Client: The target is archaemetzincin: MAGKIVIVPIGEVDGGILESLQDSIGKILEKEVCMGQALNPPDFAYNGRRKQYFSSAILLKLKEVEREIGDRVLGVVDFDLYVPSLNFVFGEADLENRVAIISLCRLRQEFYGLSEDMEQFKERVLKEGIHELGHTYGLGHCSNPLCVMHFSNRLLDTDIKKASLCPQCGKRFKQGRLSPD

The starting nanobody, numbered sequentially like the target, is: QVQLVETGGGLVQTGGSLRLSCKASGRTFILPAMGWFRQAPGKERDFVAKIFRNGDEITYADSVKGRFTISRDNASNMVYLLMNNLKPEDTAVYYCAATSIWNRFSNSPEYYTYWGQGTQVTVSS

Predicted starting complex, target first:
Amino acid sequence: MAGKIVIVPIGEVDGGILESLQDSIGKILEKEVCMGQALNPPDFAYNGRRKQYFSSAILLKLKEVEREIGDRVLGVVDFDLYVPSLNFVFGEADLENRVAIISLCRLRQEFYGLSEDMEQFKERVLKEGIHELGHTYGLGHCSNPLCVMHFSNRLLDTDIKKASLCPQCGKRFKQGRLSPD
Amino acid sequence: QVQLVETGGGLVQTGGSLRLSCKASGRTFILPAMGWFRQAPGKERDFVAKIFRNGDEITYADSVKGRFTISRDNASNMVYLLMNNLKPEDTAVYYCAATSIWNRFSNSPEYYTYWGQGTQVTVSS
Repeated sequence: MAGKIVIVPIGEVDGGILESLQDSIGKILEKEVCMGQALNPPDFAYNGRRKQYFSSAILLKLKEVEREIGDRVLGVVDFDLYVPSLNFVFGEADLENRVAIISLCRLRQEFYGLSEDMEQFKERVLKEGIHELGHTYGLGHCSNPLCVMHFSNRLLDTDIKKASLCPQCGKRFKQGRLSPD
Repeated sequence: QVQLVETGGGLVQTGGSLRLSCKASGRTFILPAMGWFRQAPGKERDFVAKIFRNGDEITYADSVKGRFTISRDNASNMVYLLMNNLKPEDTAVYYCAATSIWNRFSNSPEYYTYWGQGTQVTVSS
């Protein structure tokens, strides 16, 4: 069926988080979501000085994932991502090729030396996943700080917004994938 | 397959102004961001300015801040670069470009899939 979402784990990713993400994305976006074949971390994307992976290089690899026309691919990694002009990114998306990536490692409280919070972690993962997938459907950033499409500079911004699209973004999502505005 | 077409280049004196125009195909115009790059003889293609589709962010190279203004017109599928107070150092071929990547800091040419043919800007003393 055209328009399904394929979740592709890359490297070691907790199965419970993937299952939760699959279920929640399907409910919120009203799309069929399936698990794709897991991939090994691409050695060519690793930067030893940063101890991070180049996000855009992994996106290029995700373009090669076998799928039907209209499908989106969401890569999920549990290692740190960068782009050249930033210290890190939570994710990245390619509208034309309908692929996106999110990174889990910085969404955990433990990354910052705080106590584990599995509910908050799952919520952050869901929000970041839906945000990047929204870009693959042609949604831009939203000025509403409660909309999942609101740009998150920090985790606080992610914690404030909801995992759902605001009414305006939801309308654009339902109307079409490449619609302007 | 012409996706982007630049116009408005030419010869101008130091301190002068030019406005470059970039006509985009409908499919290319709805991509996340469009921008301008320039290439002087013997140099690599340098970032000039970028504007996101929704108009929510504009980025300039430091060398052009305060002198150049990027804008877009949704009615005509146009992106413009207004260049004021031009200097001989601004002499280059100017390229319009578009990217499908949602990255606020995609200022490197490798992020851009679509490129125009370029338009020459020459700033004389």

Consultant: Every structure and outcome here is a computed prediction, not a laboratory measurement.

Client: The binder's W102 touches target H135, L139 and G140, and shares a backbone hydrogen bond with A93. What would you expect from W102F?

Consultant: Expect stronger binding, probably. F102 keeps those contacts and adds target L95, so the smaller ring may fit this largely nonpolar pocket better. This mutant becomes the running best.

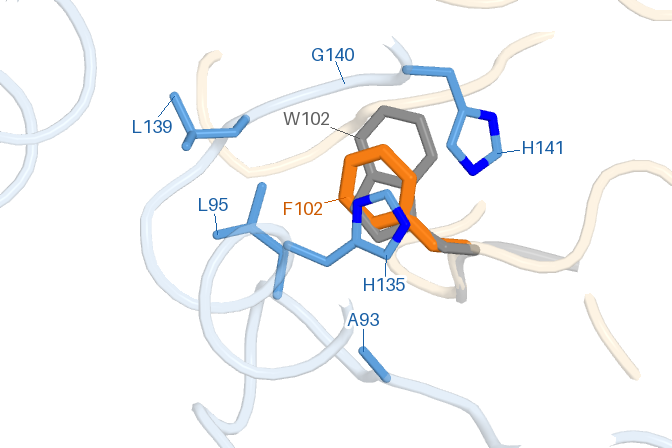
W102F, old side chain gray and new orange, with target A93, L95, H135, L139 and G140 in blue. These views use one predicted model apiece and draw its polar contacts as dashes; the text goes by what most predictions agree on, which may be fewer bonds.

Client: Binder I30 rests on target E96, and binder F105 on target L86 and F151. Does I30S/F105M hold on as well as before?

Consultant: No, it is predicted to hold on less well. No reliable pose emerges. Losing nonpolar bulk and a ring may loosen the packing, but neither replacement can be singled out.

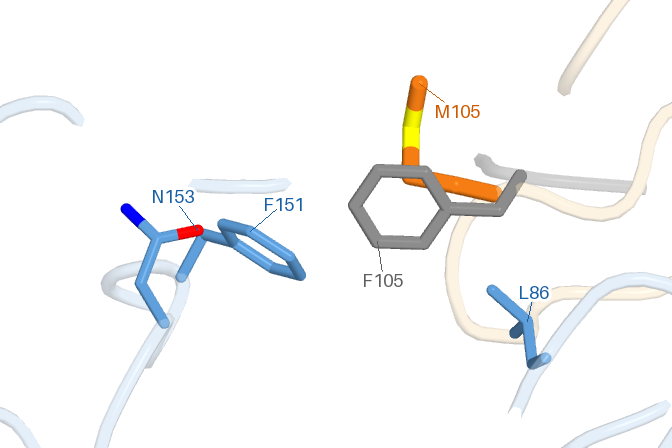
F105M beside target L86, F151 and N153.

Client: Binder R27 forms a salt bridge with target D181, while binder Y111 hydrogen-bonds to target S56 and touches V83 and P84. Is binding lower or higher after R27H/Y111E?

Consultant: Neither; predicted binding is essentially the same, so the running best stays. H27 has no lasting contact, and E111 sits near the like-charged target E92. Binder F29 gains target L178, but the contacts don't clearly explain this tolerance.

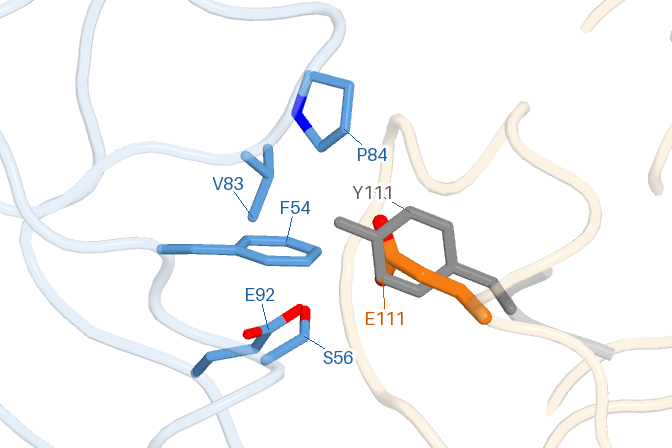
Y111E with target S56, V83, P84 and E92.

Client: Binder L31 and D56 have no steady target partners. Relative to the running best, is L31I/D56R tighter or looser?

Consultant: Tighter, by prediction, and both replacements carry forward. I31 still makes no steady contact, and R56 only grazes target S143. The charge reversal might help, though the contacts explain little.

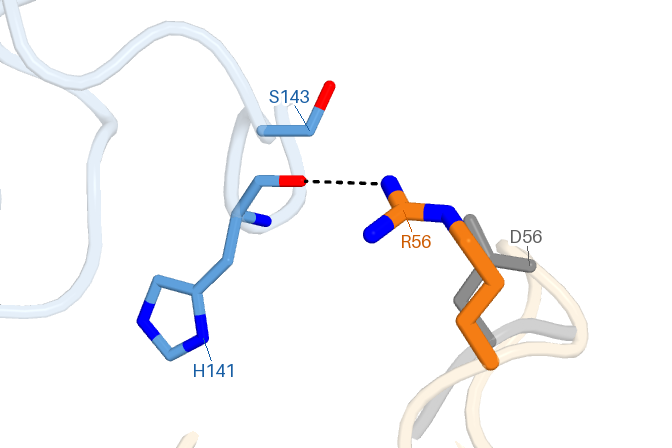
D56R near target H141 and S143.

Client: Binder I101 touches target E92 and D94; binder F102 meets target A93, L95 and H135; binder F105 meets target S85 and L86. Is I101P/F102W/F105Y an improvement or a regression?

Consultant: A large predicted regression, with no dependable pose. It undoes the favorable W102F, and proline may distort this CDR3 loop, but each replacement's share is unknown.

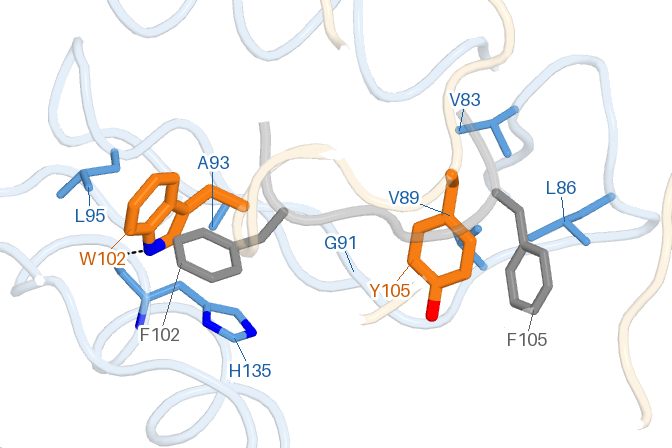
F102W and F105Y with target L86, A93, L95 and H135.

Client: Binder T113 just brushes target E96. What would you expect from T113E?

Consultant: Expect weaker binding, likely. E113 puts a negative charge near target D94 and E96, which probably repel it.

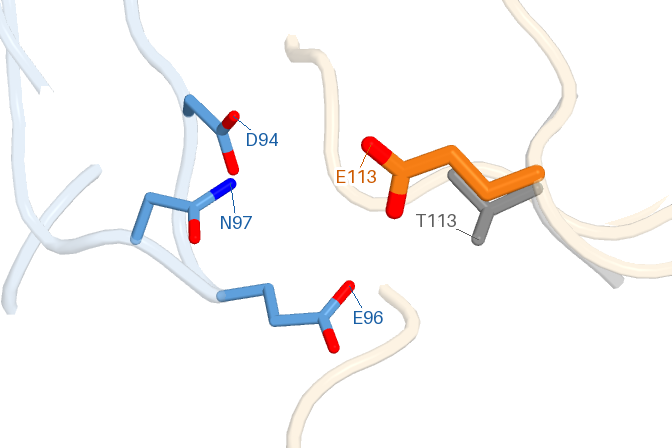
T113E beside target D94, E96 and N97.

Client: Binder I30 touches target E96, while binder F105 lies against target L86 and hydrogen-bonds through its backbone to S85. Does I30L/F105L hold on as well as before?

Consultant: No, its modelled hold is weaker. Both leucines keep the same partners, so the contacts don't explain the loss; side-chain shape may matter at either position.

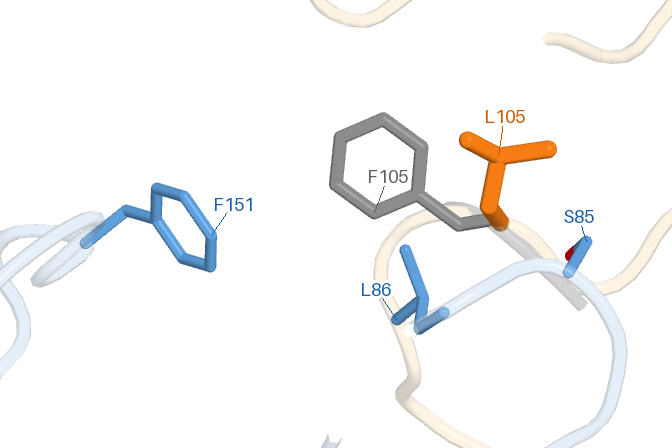
F105L with target S85, L86 and F151.

Client: Binder F102 meets target A93, L95 and H135, and binder T113 skims target E96. Is binding lower or higher after F102L/T113P?

Consultant: Much lower in the prediction, and the binder cannot be placed with confidence. Leucine may fill the pocket less well than a flat ring, proline may strain the loop, or both.

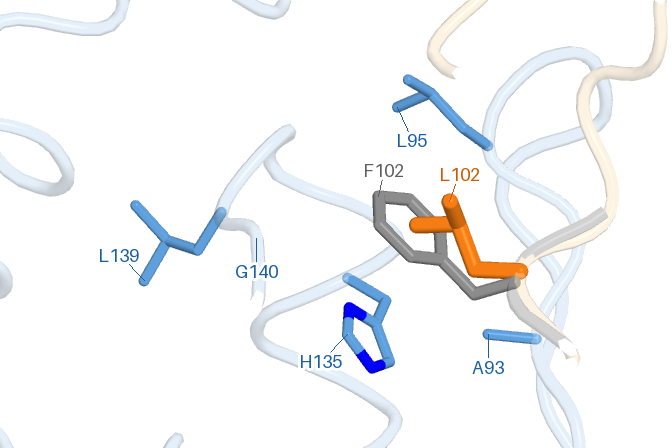
F102L among target A93, L95, H135, L139 and G140.

Client: Binder I30 rests on target E96, and binder N107 has no steady contact. Is I30V/N107T tighter or looser than the running best?

Consultant: Tighter, as modelled, making it the running best. V30 keeps target E96, T107 brushes target S85, and binder R27 gains a salt bridge to target E96. That bridge may contribute, though either replacement could be responsible.

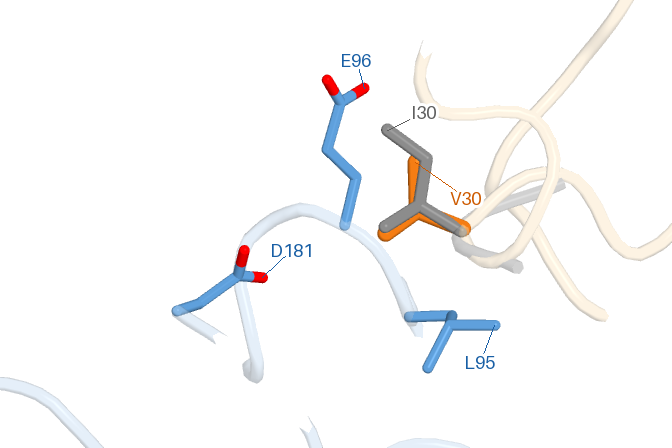
I30V near target L95, E96 and D181.

Client: Binder S100 hydrogen-bonds to target D94, pairs backbones with L95 and touches E96. Binder F102 meets target A93, L95, H135, L139 and G140. Is S100D/F102N an improvement or a regression?

Consultant: A severe computed regression, without a trustworthy pose. Plausibly, aspartate is repelled by the target's acids while asparagine leaves the pocket underfilled, but the effects aren't separated.

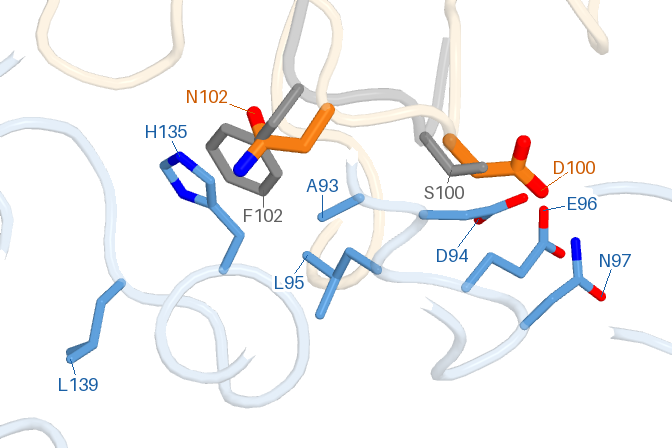
S100D/F102N laid onto the earlier design's pose, with target A93, D94, L95, E96 and H135.

Client: Binder Y111 touches target F54, S56, V83 and P84, with a hydrogen bond to S56. What would you expect from Y111T?

Consultant: Expect roughly unchanged binding; the running best stays. T111 merely grazes target S56, suggesting that the tyrosine contributes less than its contacts imply.

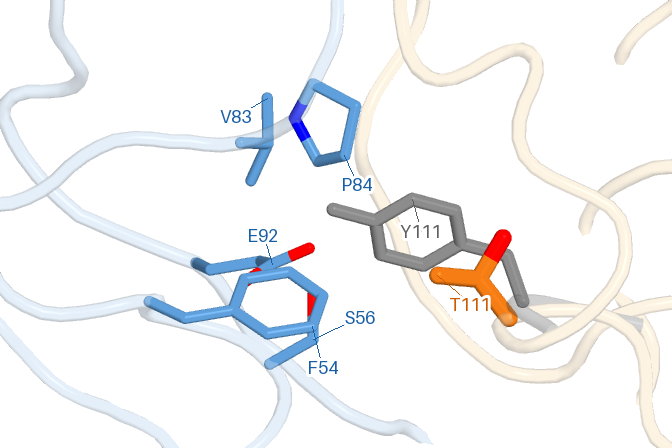
Y111T with target F54, S56, V83 and P84.

Client: Binder F105 touches target L86 and F151, and its backbone bonds to S85. Binder T113 has no steady partner. Does F105Y/T113K hold on as well as before?

Consultant: Yes, just as well by prediction, though it isn't carried forward. Y105 keeps the packing but loses the hydrogen bond. K113 forms a salt bridge with target E96 while binder R27 loses its own, perhaps an even trade.

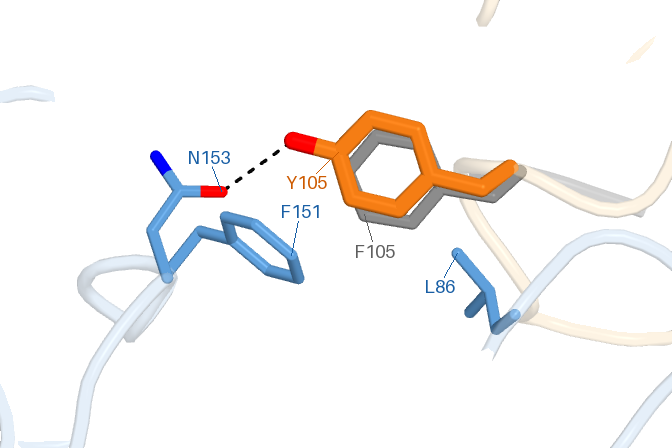
F105Y beside target L86, F151 and N153.

Client: Binder S100 engages target D94, L95 and E96, and binder I101 lies against target E92 and D94. Is binding lower or higher after S100W/I101W?

Consultant: Predicted binding is far lower, and the pose is uncertain. Adjacent tryptophans probably crowd the place where the loop runs closely along the target's strand.

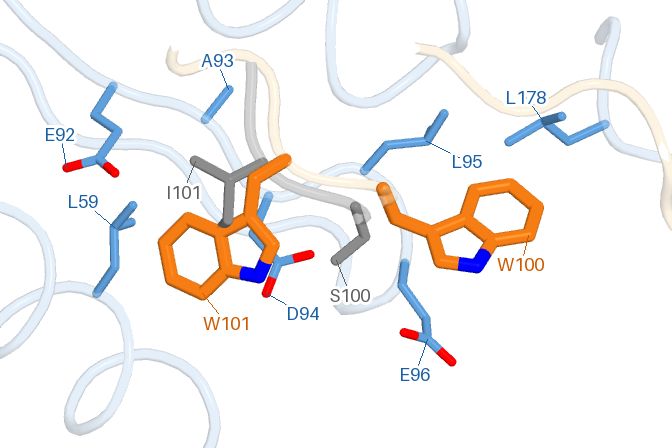
S100W/I101W with target L59, E92, D94, L95 and E96.

Client: Binder I101 touches target E92 and D94; binder R104 touches target F151; binder Y111 meets target F54, S56, V83 and P84. Is I101R/R104K/Y111L tighter or looser than the running best?

Consultant: Tighter in the prediction, and it becomes the running best. R101 forms salt bridges with target E92 and D94, hydrogen-bonds to S56 and touches L59. K104 keeps target F151, while L111 makes only glancing contacts.

Elsewhere, binder S106 gains hydrogen bonds to target P84 and S85, and binder T107 to S85. Binder F102 loses its bond to target A93, and binder F105 leaves target L86. Arginine's match to the acidic patch is a plausible cause of the gain, but no mutant isolates it.

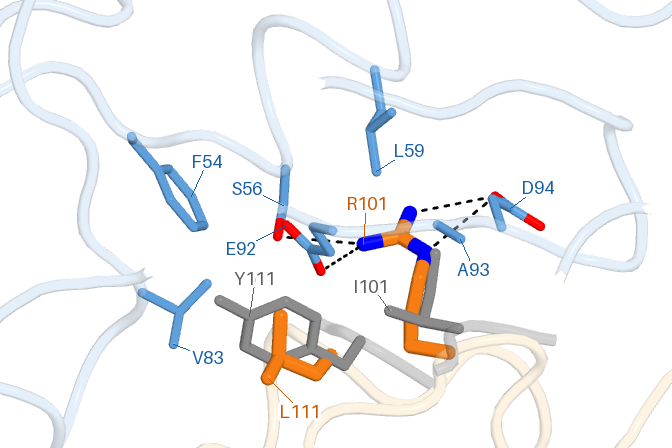
I101R and Y111L with target F54, S56, L59, E92 and D94.

Client: Binder F102 now sits against target L95, H135 and G140. Is F102G an improvement or a regression?

Consultant: A large regression, as computed. G102 scarcely reaches target A93 and H141, and binder S106 loses its bond to target S85. Removing the ring probably empties the pocket and makes the loop more flexible.

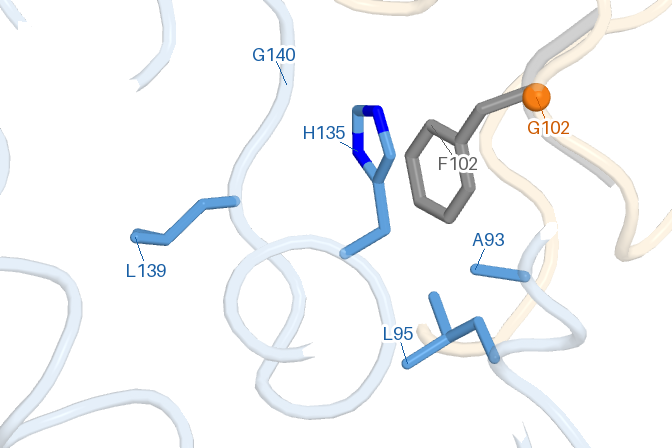
F102G among target A93, L95, H135, L139 and G140.

Client: Binder S100 hydrogen-bonds to target D94 and L95 and touches E96. What would you expect from S100Y?

Consultant: Expect weaker binding, likely. Y100 keeps the backbone bond and rests on target L95 and E96, but the D94 bond disappears, and binder V30 loses target E96. New contacts from binder F29, P32 and R53 don't compensate, suggesting that a small hydroxyl side chain fits better.

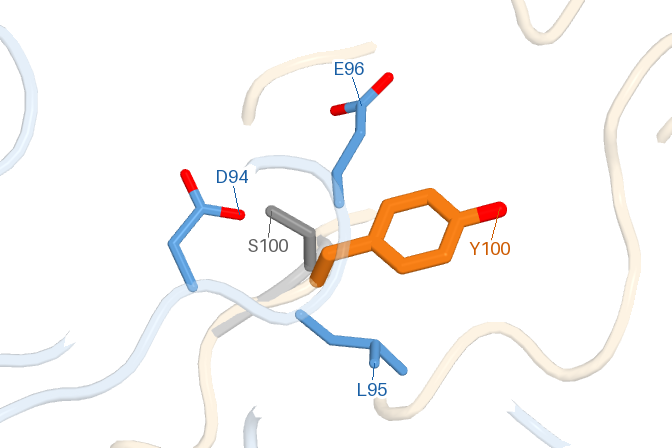
S100Y beside target D94, L95 and E96.

Client: Binder K104 leans on target F151. Does K104S hold on as well as before?

Consultant: No, it is expected to hold on less well. S104 has no steady contact and binder N103 loses target E92, although binder F102 regains its bond to target A93. Serine is probably too short to reach the target's ring.

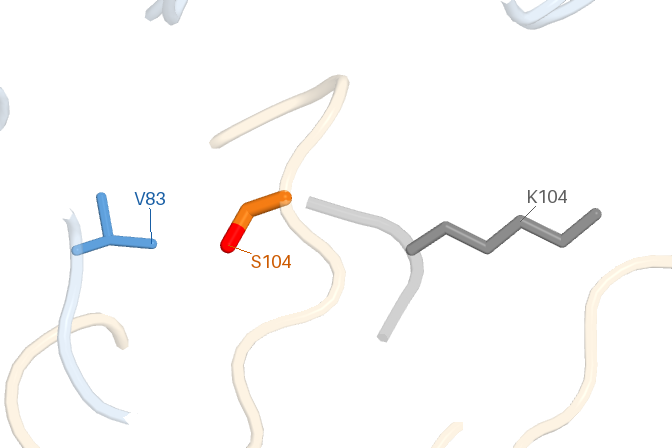
K104S near target V83, with the old binder laid onto the new pose.

Client: Binder K104 touches target F151, while binder S106 hydrogen-bonds to target S85 and the P84 backbone and touches L86. Is binding lower or higher after K104F/S106Y?

Consultant: Far lower, by prediction. F104 still touches target F151, while Y106 rests on target V83 and P84 without the hydrogen bonds. Binder N103 and T107 lose contacts, though binder F102 and F105 regain earlier ones. The broken hydrogen bonds are a likely cause, but F104 may contribute.

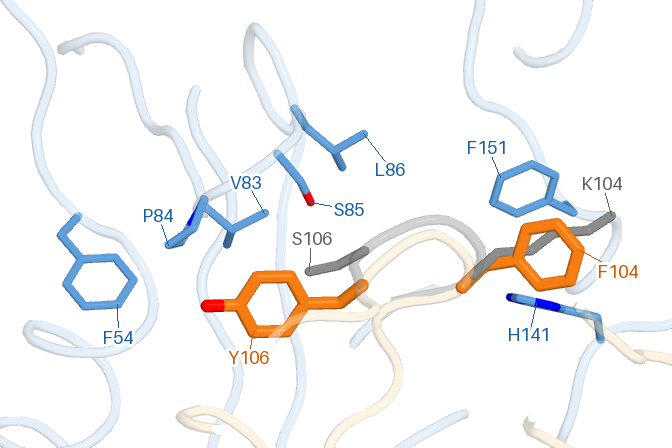
K104F/S106Y with target V83, P84, S85, L86 and F151.

Client: Which design is best overall?

Consultant: The one carrying I30V/L31I/D56R/I101R/W102F/R104K/N107T/Y111L, predicted to bind far better than the start: QVQLVETGGGLVQTGGSLRLSCKASGRTFVIPAMGWFRQAPGKERDFVAKIFRNGREITYADSVKGRFTISRDNASNMVYLLMNNLKPEDTAVYYCAATSRFNKFSTSPELYTYWGQGTQVTVSS

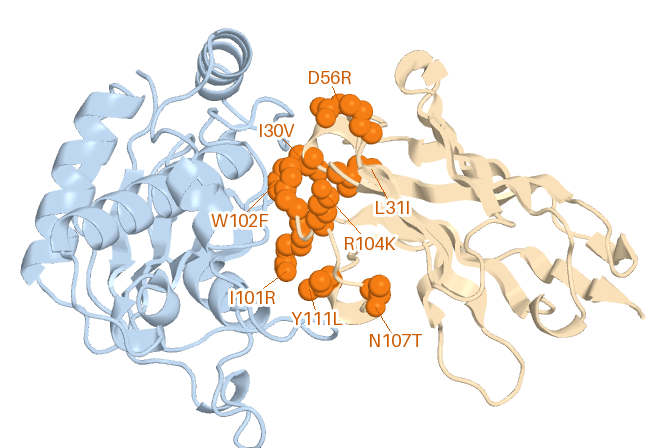
The final complex, target pale blue and binder pale orange, with side chains that differ from the start as orange spheres.

Client: What does this target want from a binder?

Consultant: The predictions favor an interface carried by CDR3, lying along the target's strand from E92 to E96. On the binder, they favor a small, neutral hydrogen-bonding serine at 100, phenylalanine at 102 against target L95 and H135, and a long side chain such as lysine at 104 to reach target F151.

With less certainty, because those replacements come in combinations, they favor arginine at 101 facing target E92 and D94, an aromatic ring at 105, small hydroxyl side chains at 106 and 107 near target S85, and valine at 30. Binder position 111 is tolerant.

They disfavor negative charge near target D94 and E96, bulk at binder 100 and probably 106, losing the ring at 102, and a short side chain at 104. Prolines in CDR3 are suspect too, though never tried alone.